Student: The target is an ABM domain-containing protein from Sistotremastrum.

Target sequence: MSASPKKIGGRFTLVAKIIAKAGKEQDVAKYLNAVRLSAISDKEPNCYTYRVNQFQNTFVIFEEYENPEALKFHSQQPDFQAWSKQIPNLVEGTPEVHFFKEQTSKL

Starting nanobody, numbered sequentially along the chain: QVQLQESGGGLVQAGGSLRLSCAASGTSIIDYDSGWYRQAPGKERELVAGITLLIVIKYADSVKGRFTISRDNAKNTVYLQMNSLKPEDTAVYYCAVADLEISDDPSDAKYWGQGTQVTVSS

Modelled complex:
């Protein structure tokens, strides 16, 4: 089980993996792009990275937030809520999400 | 003040179905991760199913394929559809919410309902 944002306690990254149902790839891309545009806008000042990557039906999203409160705020945005409502119709299984502390020092 | 009220429990024969509801008041359910836990006599409270703010869904291995968690944001309610019930599913079922990440550790939950009894007879 991956670390949780509240156990990290500060700035963190997450990776989400989404498998679109067959034939739903373009719909998933459309909703995720709306979420991305909101996340990178001035509406979400504490979301520092939101990058959507796609190969066939697989979407991988790399995100960075100042703190757990920023992620909660992101989840409450209208574009995210619209996306979340469609997940059962568009996504195979469930989204997979893992949380990390970014490695920033030279080891 | 946040309150969670479970309903839908009862007595059912093995192989039957029940649908539990957890109505939230004093907050919007979209502000939390939500989960269903259960506690059988003499056992520790265990996570049965969870749904996160990011719509990640988790199930205990013992209920996968038989139970389904869902939310209805308009009704501010979390559901647990329980199919193919077994005597081993007999427990008090609790609705809970957490700020971020509903987990196997019950101490991570922020608010709890009072519980609803589910009894599965053979």
């Amino acid at each position: 089980m991956s670390a949780s944002p509240k156990k990290i306690g500060g700035r963190f990254t997450l990776v989400a993996k989404i498998i679109a149902k067959a034939g739903k790839e373009q719909d998933v891309a459309k909703y995720l792009n709306a979420v991305r545009l909101s996340a990178i806008s001035d509406k979400e000042p504490n979301c520092y990275t939101y990058r959507v990557n796609q190969f066939q039906n697989t979407f991988v999203i790399f995100e960075e937030y100042e703190n757990p409160e920023a992620l909660k705020f992101h989840s409450q945005q209208p574009d995210f809520q619209a996306w979340s409502k469609q997940i059962p119709n568009l996504v195979e299984g469930t989204p997979e999400v893992h949380f990390f502390k970014e490695q920033t020092s030279k080891l | 003040q946040v309150q969670l009220q479970e309903s839908g429990g009862g007595l059912v024969q093995a192989g039957g179905s029940l649908r539990l509801s957890c109505a939230a008041s004093g907050t919007s359910i979209i502000d939390y991760d939500s989960g269903w836990y259960r506690q059988a006599p003499g056992k520790e409270r265990e996570l049965v199913a969870g749904i996160t703010l990011l719509i990640v869904i988790k199930y205990a291995d013992s209920v996968k394929g038989r139970f389904t968690i869902s939310r209805d944001n308009a009704k501010n309610t979390v559901y647990l559809q329980m199919n193919s019930l077994k005597p081993e599913d007999t427990a008090v079922y609790y609705c809970a919410v957490a700020d971020l990440e509903i987990s196997d550790d019950p101490s991570d939950a922020k608010y709890w309902g009072q519980g609803t009894q589910v009894t599965v007879s053979s």

Tutor: All structures and outcomes here are computed predictions, untested by experiment.

Student: How would changing the binder's glutamate 101 to phenylalanine affect the interaction?

Tutor: It is predicted to weaken it. Glu101, in CDR3, rests against the target's Ser4, and the ring also reaches target Pro5 and Phe99. The added contact may not repay losing a negative charge near the target's lysines.

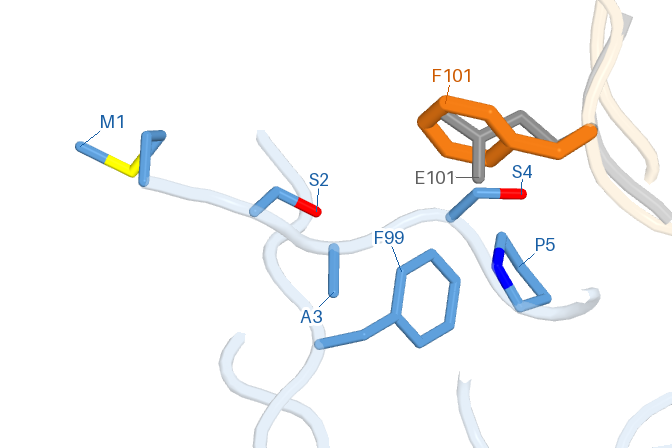
Glutamate 101 to phenylalanine, with the old side chain gray, the new one orange and target residues, including Ser4, Pro5 and Phe99, blue. The close-ups each come from a single predicted structure, whose polar contacts are dashed; the discussion ignores those that don't recur across predictions.

Student: Would valine 56 to isoleucine with leucine 100 to alanine hurt binding?

Tutor: Yes, it's predicted to hurt badly. Val56 in CDR2 lies against target Pro95 and Val97, and Leu100 in CDR3 against target Pro5 and Pro68. The variant cannot be placed reliably on the target, so neither change can be singled out.

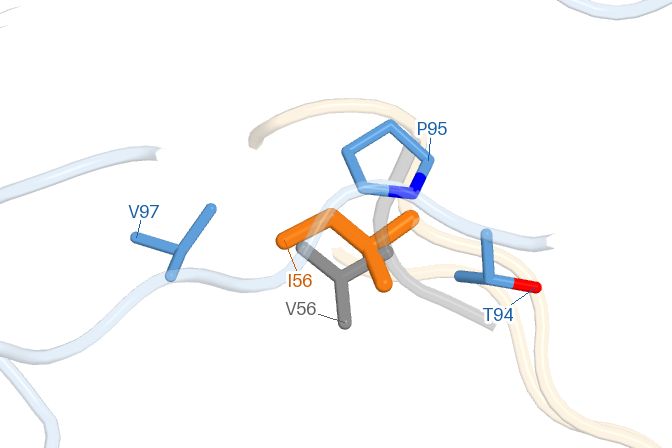
Valine 56 to isoleucine, beside target Thr94, Pro95 and Val97.

Student: True or false: leucine 53 to alanine with aspartate 108 to tryptophan would boost affinity.

Tutor: False; predicted affinity drops sharply. Leu53 in CDR2 leans on target Lys72, while Asp108 in CDR3 has a backbone hydrogen bond with target Lys6. The new arrangement is too uncertain to show what replaces these contacts.

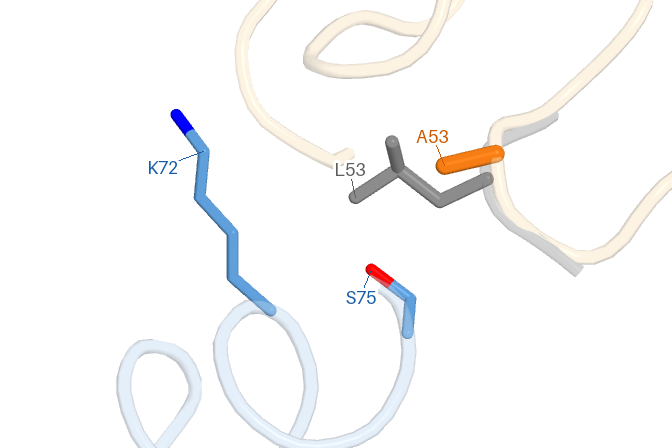
Leucine 53 to alanine, near target Lys72 and Ser75.

Student: Is binding diminished with aspartate 31 to asparagine and leucine 54 to glycine?

Tutor: Yes, it is predicted to be. Asp31 in CDR1 hydrogen-bonds to target Lys72 and Gln76, which asparagine only grazes. Leu54 in CDR2 fits against target Leu71, Phe80 and Val97, a hydrophobic patch that glycine leaves. The binder's Leu53 shifts from target Lys72 to Leu71, and its Ile55 reaches target Phe80, apparently without making up the loss.

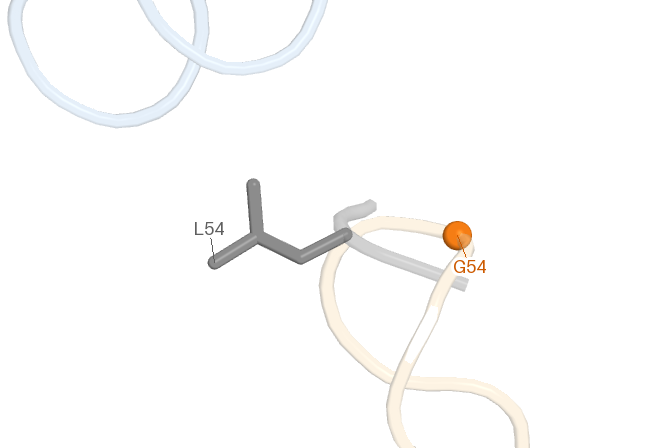
Leucine 54 to glycine, with the old binder overlaid on the new pose and no target residue close enough to draw.

Student: What happens to binding with leucine 53 to histidine and aspartate 108 to tyrosine?

Tutor: It is expected to fall steeply. The original residues contact target Lys72 and Lys6 respectively, and the variant has no dependable bound structure. This pair again seems sensitive, though either position could be responsible.

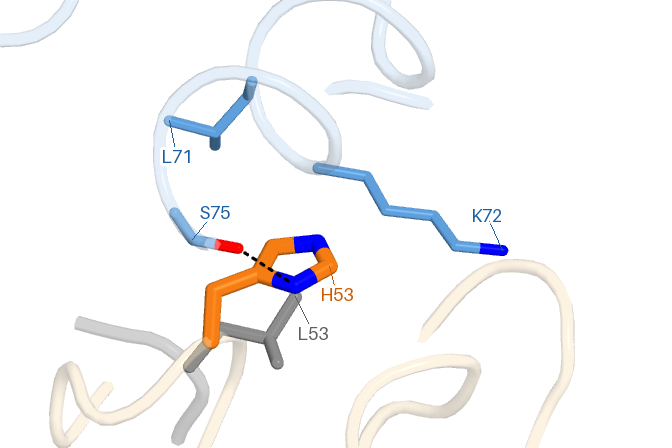
Leucine 53 to histidine, near target Leu71, Lys72 and Ser75.

Student: How would leucine 54 to tyrosine with isoleucine 57 to leucine change the interaction?

Tutor: It would greatly weaken the modelled interaction. Tyr54 keeps target Leu71 and Val97 but trades Phe80 for Phe99. Leu57, in CDR2, retains the backbone hydrogen bond to target Thr94 and also presses against it. A bulky, polar-tipped ring may fit the hydrophobic patch poorly.

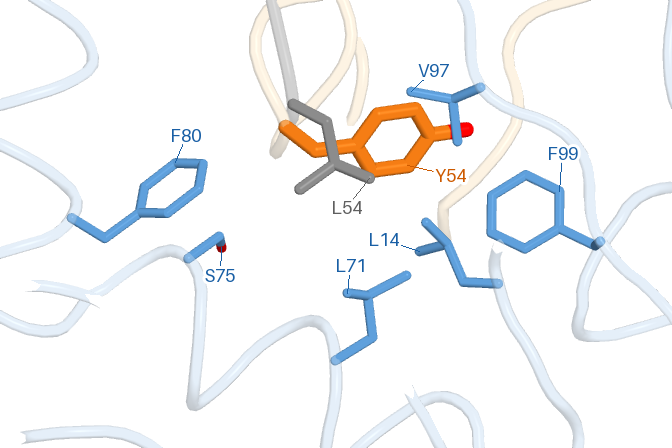
Leucine 54 to tyrosine, among target Leu71, Phe80, Val97 and Phe99.

Student: Would aspartate 31 to lysine with isoleucine 55 to methionine hurt binding?

Tutor: No, it's predicted to help, and this becomes the reference, the design that further steps build on. Lys31 keeps the backbone hydrogen bond to target Lys72 but loses the bond to Gln76. Met55 in CDR2, like isoleucine, touches target Ser84 and Ile87 and bonds through the backbone to Thr94. The binder's Leu100 now reaches target Lys72, and its Glu101 hydrogen-bonds to target Ser4. Which change helps is unclear.

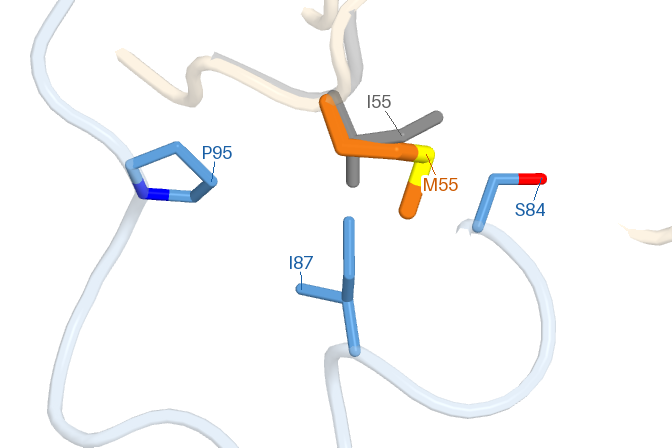
Isoleucine 55 to methionine, beside target Ser84, Ile87 and Pro95.

Student: True or false: isoleucine 30 to glutamate with glutamate 101 to tyrosine would raise affinity.

Tutor: False; computed affinity goes down. Ile30 in CDR1 touches target Gln76 and Gln81, whereas glutamate finds no lasting partner. Tyr101 lies against target Ser4, Pro5 and Phe99 but forfeits the Ser4 hydrogen bond. The binder's framework Asn73 also loses its bond to target Gln81, so lost polar contacts may contribute.

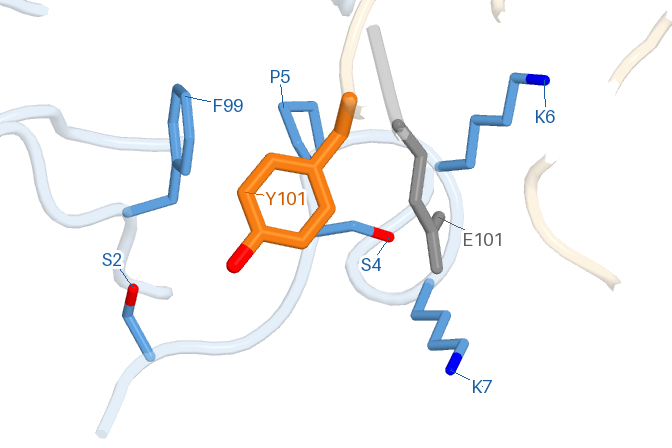
Glutamate 101 to tyrosine, near target Ser4, Pro5, Lys6 and Phe99.

Student: Is binding diminished with glutamate 101 to aspartate and proline 106 to valine?

Tutor: No, predicted binding is about the same, and the reference stays. Asp101 preserves the charge and the hydrogen bond to target Ser4, and touches Lys6. Position 106 in CDR3 makes no consistent target contact as either residue.

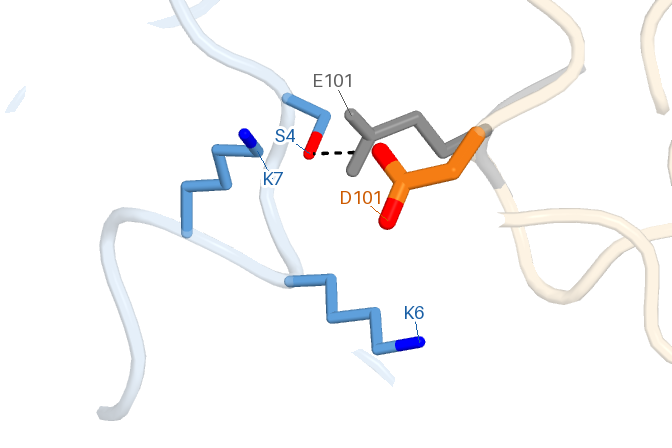
Glutamate 101 to aspartate, beside target Ser4, Lys6 and Lys7.

Student: What happens to binding with serine 34 to methionine?

Tutor: It is predicted to rise, and Met34 joins the reference. Neither side chain at this CDR1 position engages the target steadily. Elsewhere, binder Lys31 gains contact with target Gln76, binder Asp99 a salt bridge to target Lys6, and binder Leu100 a backbone hydrogen bond to target Ser4. Methionine may act indirectly by settling the loops.

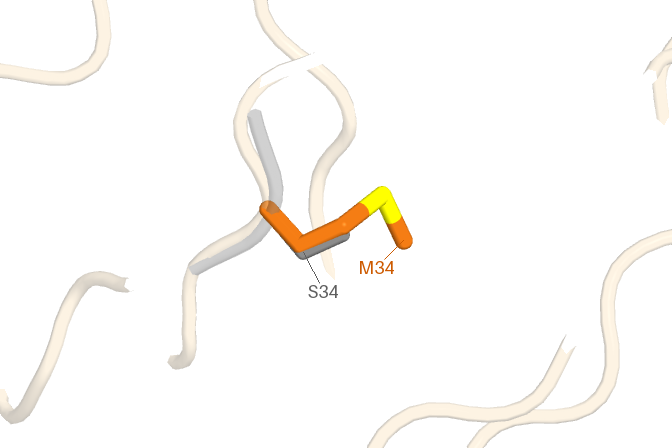
Serine 34 to methionine, with no target residue near enough to show.

Student: How would valine 56 to leucine with leucine 100 to methionine change the interaction?

Tutor: It is expected to weaken it. Leu56 holds target Val97 but loses Pro95. Met100 gains target Leu71 while giving up Lys6 and Pro68. Both remain hydrophobic, which suggests that shape matters too.

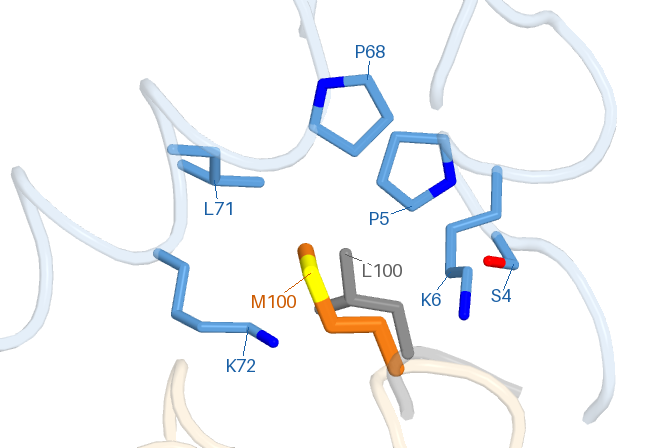
Leucine 100 to methionine, among target Pro5, Lys6, Pro68, Leu71 and Lys72.

Student: Would leucine 54 to tyrosine with methionine 55 to tyrosine hurt binding?

Tutor: Yes, the predicted loss is large. Tyr55 keeps methionine's contacts, while Tyr54 again exchanges target Phe80 for Phe99. That recurrence casts suspicion on the binder's Tyr54, though neither step tests it alone.

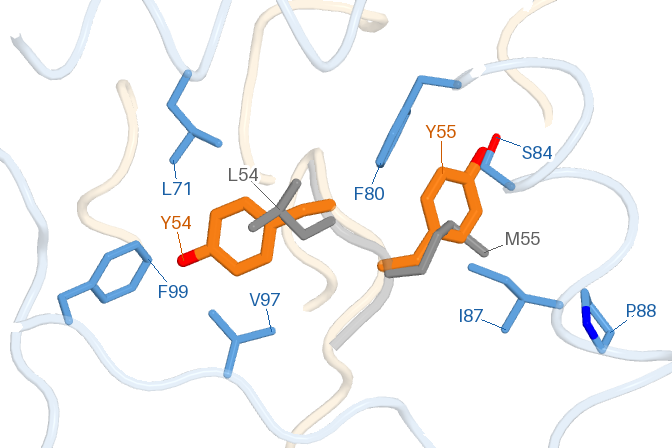
Leucine 54 to tyrosine and methionine 55 to tyrosine, near target Phe80, Ser84, Ile87 and Phe99.

Student: True or false: methionine 55 to isoleucine with leucine 100 to phenylalanine would boost affinity.

Tutor: False; modelled affinity falls. Ile55 has the same partners as methionine, but Phe100 loses the backbone bond to target Ser4 and the contact with Lys6. The salt bridge from binder Asp99 to target Lys6 goes too, plausibly loosening the hold on the target's N-terminal stretch.

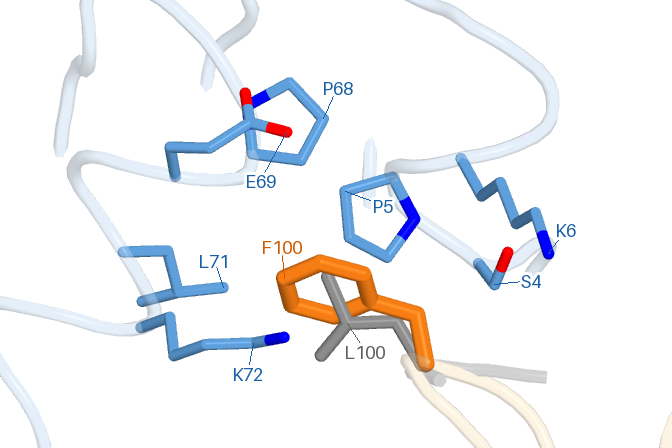
Leucine 100 to phenylalanine, near target Ser4, Pro5, Lys6, Pro68 and Lys72.

Student: Is binding diminished with leucine 100 to phenylalanine and glutamate 101 to asparagine?

Tutor: No, it is predicted to stay roughly level, leaving the reference unchanged. Phe100 loses the bond to target Ser4 but keeps leucine's other partners and adds Leu71. Glu101 only brushes the target in this reference, so asparagine's lack of contact may cost little. Phenylalanine thus seems tolerable, hinting that losing the binder's Met55 matters in the previous step.

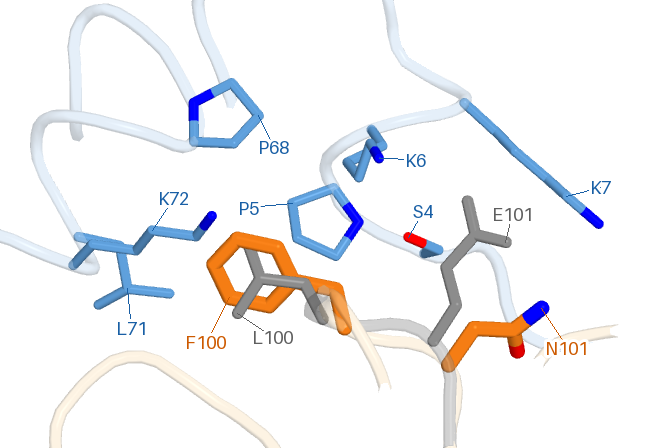
Leucine 100 to phenylalanine and glutamate 101 to asparagine, near target Ser4, Lys6, Pro68 and Leu71.

Student: What happens to binding with isoleucine 30 to aspartate and proline 106 to valine?

Tutor: Predicted binding goes up, and both changes enter the reference. Where isoleucine simply touches target Gln76 and Gln81, Asp30 hydrogen-bonds to target Gln76 and makes a backbone bond with Ser75. Val106 still has no stable target contact. A short polar side chain suiting this polar helix surface is the likelier explanation, though it is not isolated.

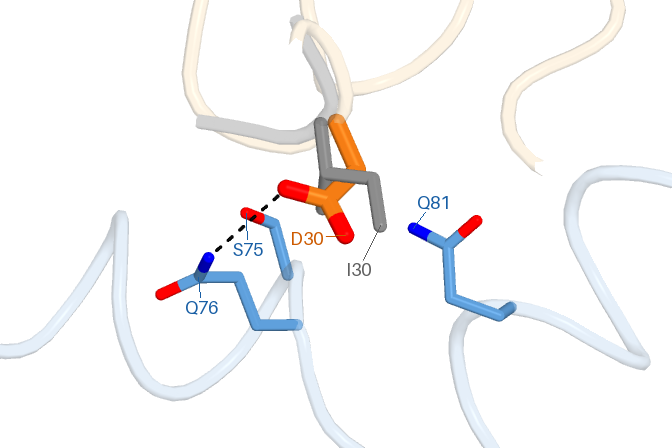
Isoleucine 30 to aspartate, beside target Ser75, Gln76 and Gln81.

Student: How would leucine 100 to serine change the interaction?

Tutor: It is predicted to weaken it severely. Ser100 keeps the backbone bond to target Ser4 and touches Lys6, but loses Pro5, Pro68 and Lys72. Some CDR1 and CDR2 contacts vanish as well. This lone change suggests the site needs hydrophobic bulk.

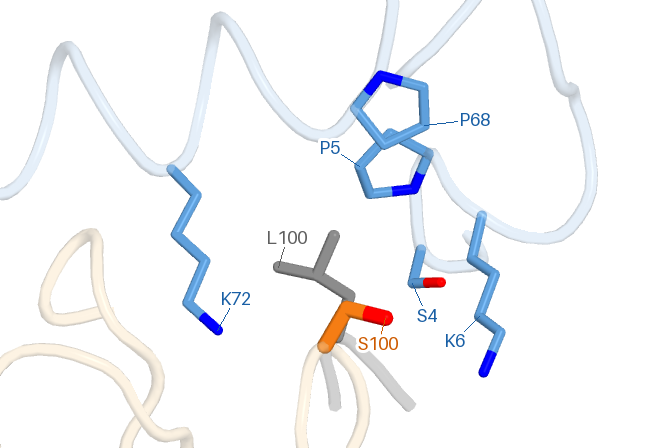
Leucine 100 to serine, among target Ser4, Pro5, Lys6, Pro68 and Lys72.

Student: Would leucine 54 to phenylalanine with leucine 100 to phenylalanine hurt binding?

Tutor: Yes, it's predicted to hurt greatly. Phe54 keeps target Leu71 and Phe80 but loses Val97, and Phe100 again swaps the bond to target Ser4 for contact with Leu71. Binder Asp30 also lets go of target Ser75 and Gln76. Since Phe100 can be tolerated, the ring at 54 is the stronger suspect.

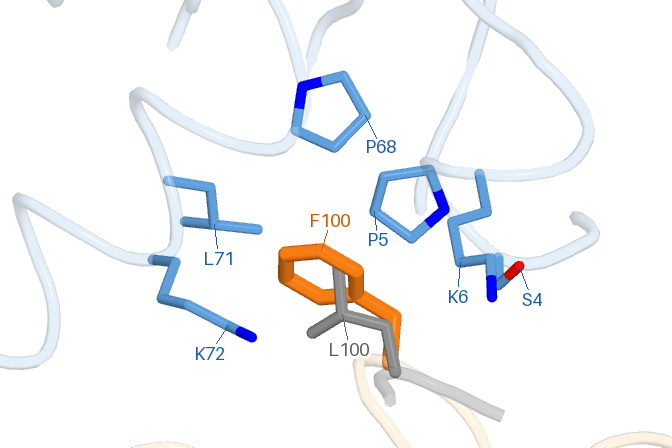
Leucine 100 to phenylalanine, beside target Pro5, Lys6, Pro68, Leu71 and Lys72.

Student: True or false: aspartate 30 to asparagine with lysine 31 to aspartate would raise affinity.

Tutor: False; predicted affinity declines. Asn30 only skims the target, without aspartate's hydrogen bonds. Asp31 bonds to target Gln76 but lacks lysine's packing against Lys72 and Gln76. Either loss could account for it.

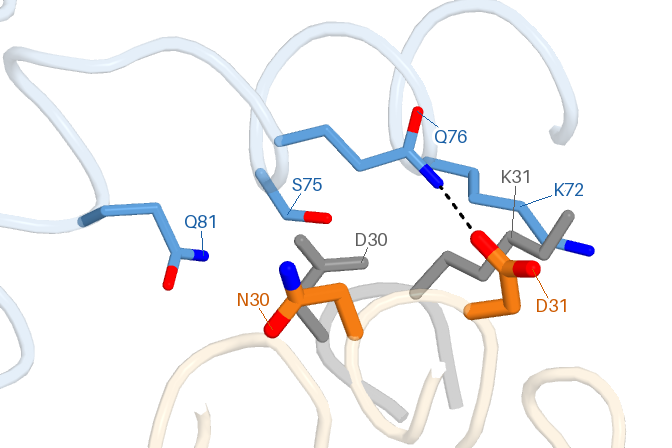
Aspartate 30 to asparagine and lysine 31 to aspartate, near target Lys72, Ser75, Gln76 and Gln81.

Student: Which design is best overall?

Tutor: The reference carrying Asp30, Lys31, Met34, Met55 and Val106, which is predicted to bind far better than the start, with a confidently modelled interface.

Its sequence: QVQLQESGGGLVQAGGSLRLSCAASGTSIDKYDMGWYRQAPGKERELVAGITLLMVIKYADSVKGRFTISRDNAKNTVYLQMNSLKPEDTAVYYCAVADLEISDDVSDAKYWGQGTQVTVSS

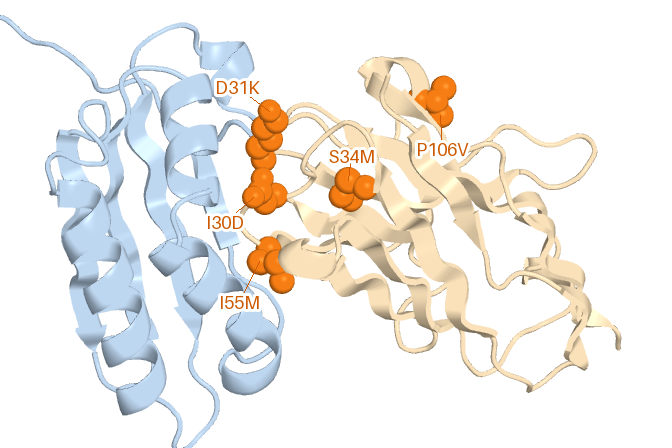
The whole final complex, with the target pale blue, the binder pale orange and side chains that differ from the start as orange spheres.

Student: What does this target want from a binder?

Tutor: The predictions favor well-fitted hydrophobic side chains in CDR2: Leu54 on target Leu71, Phe80 and Val97; Met55 on target Ser84, Ile87 and Pro88; and Val56 on target Pro95 and Val97. Backbone hydrogen bonds tie binder positions 55 and 57 to target Thr94.

In CDR3, they favor a large hydrophobic residue at 100 against target Pro5 and Pro68. It is flanked by acidic Asp99 and Glu101, which both pair with target Lys6, the former also with target Lys72. In CDR1, they favor Asp30 hydrogen-bonding to target Ser75 and Gln76, Lys31 lying along the same helix, and Met34, perhaps as indirect support.

They argue against serine at binder position 100 and aromatic rings at 101. With less certainty, because those changes come in pairs, they also disfavor glycine or rings at 54, enlarging Val56, and replacing Leu53 and Asp108 together.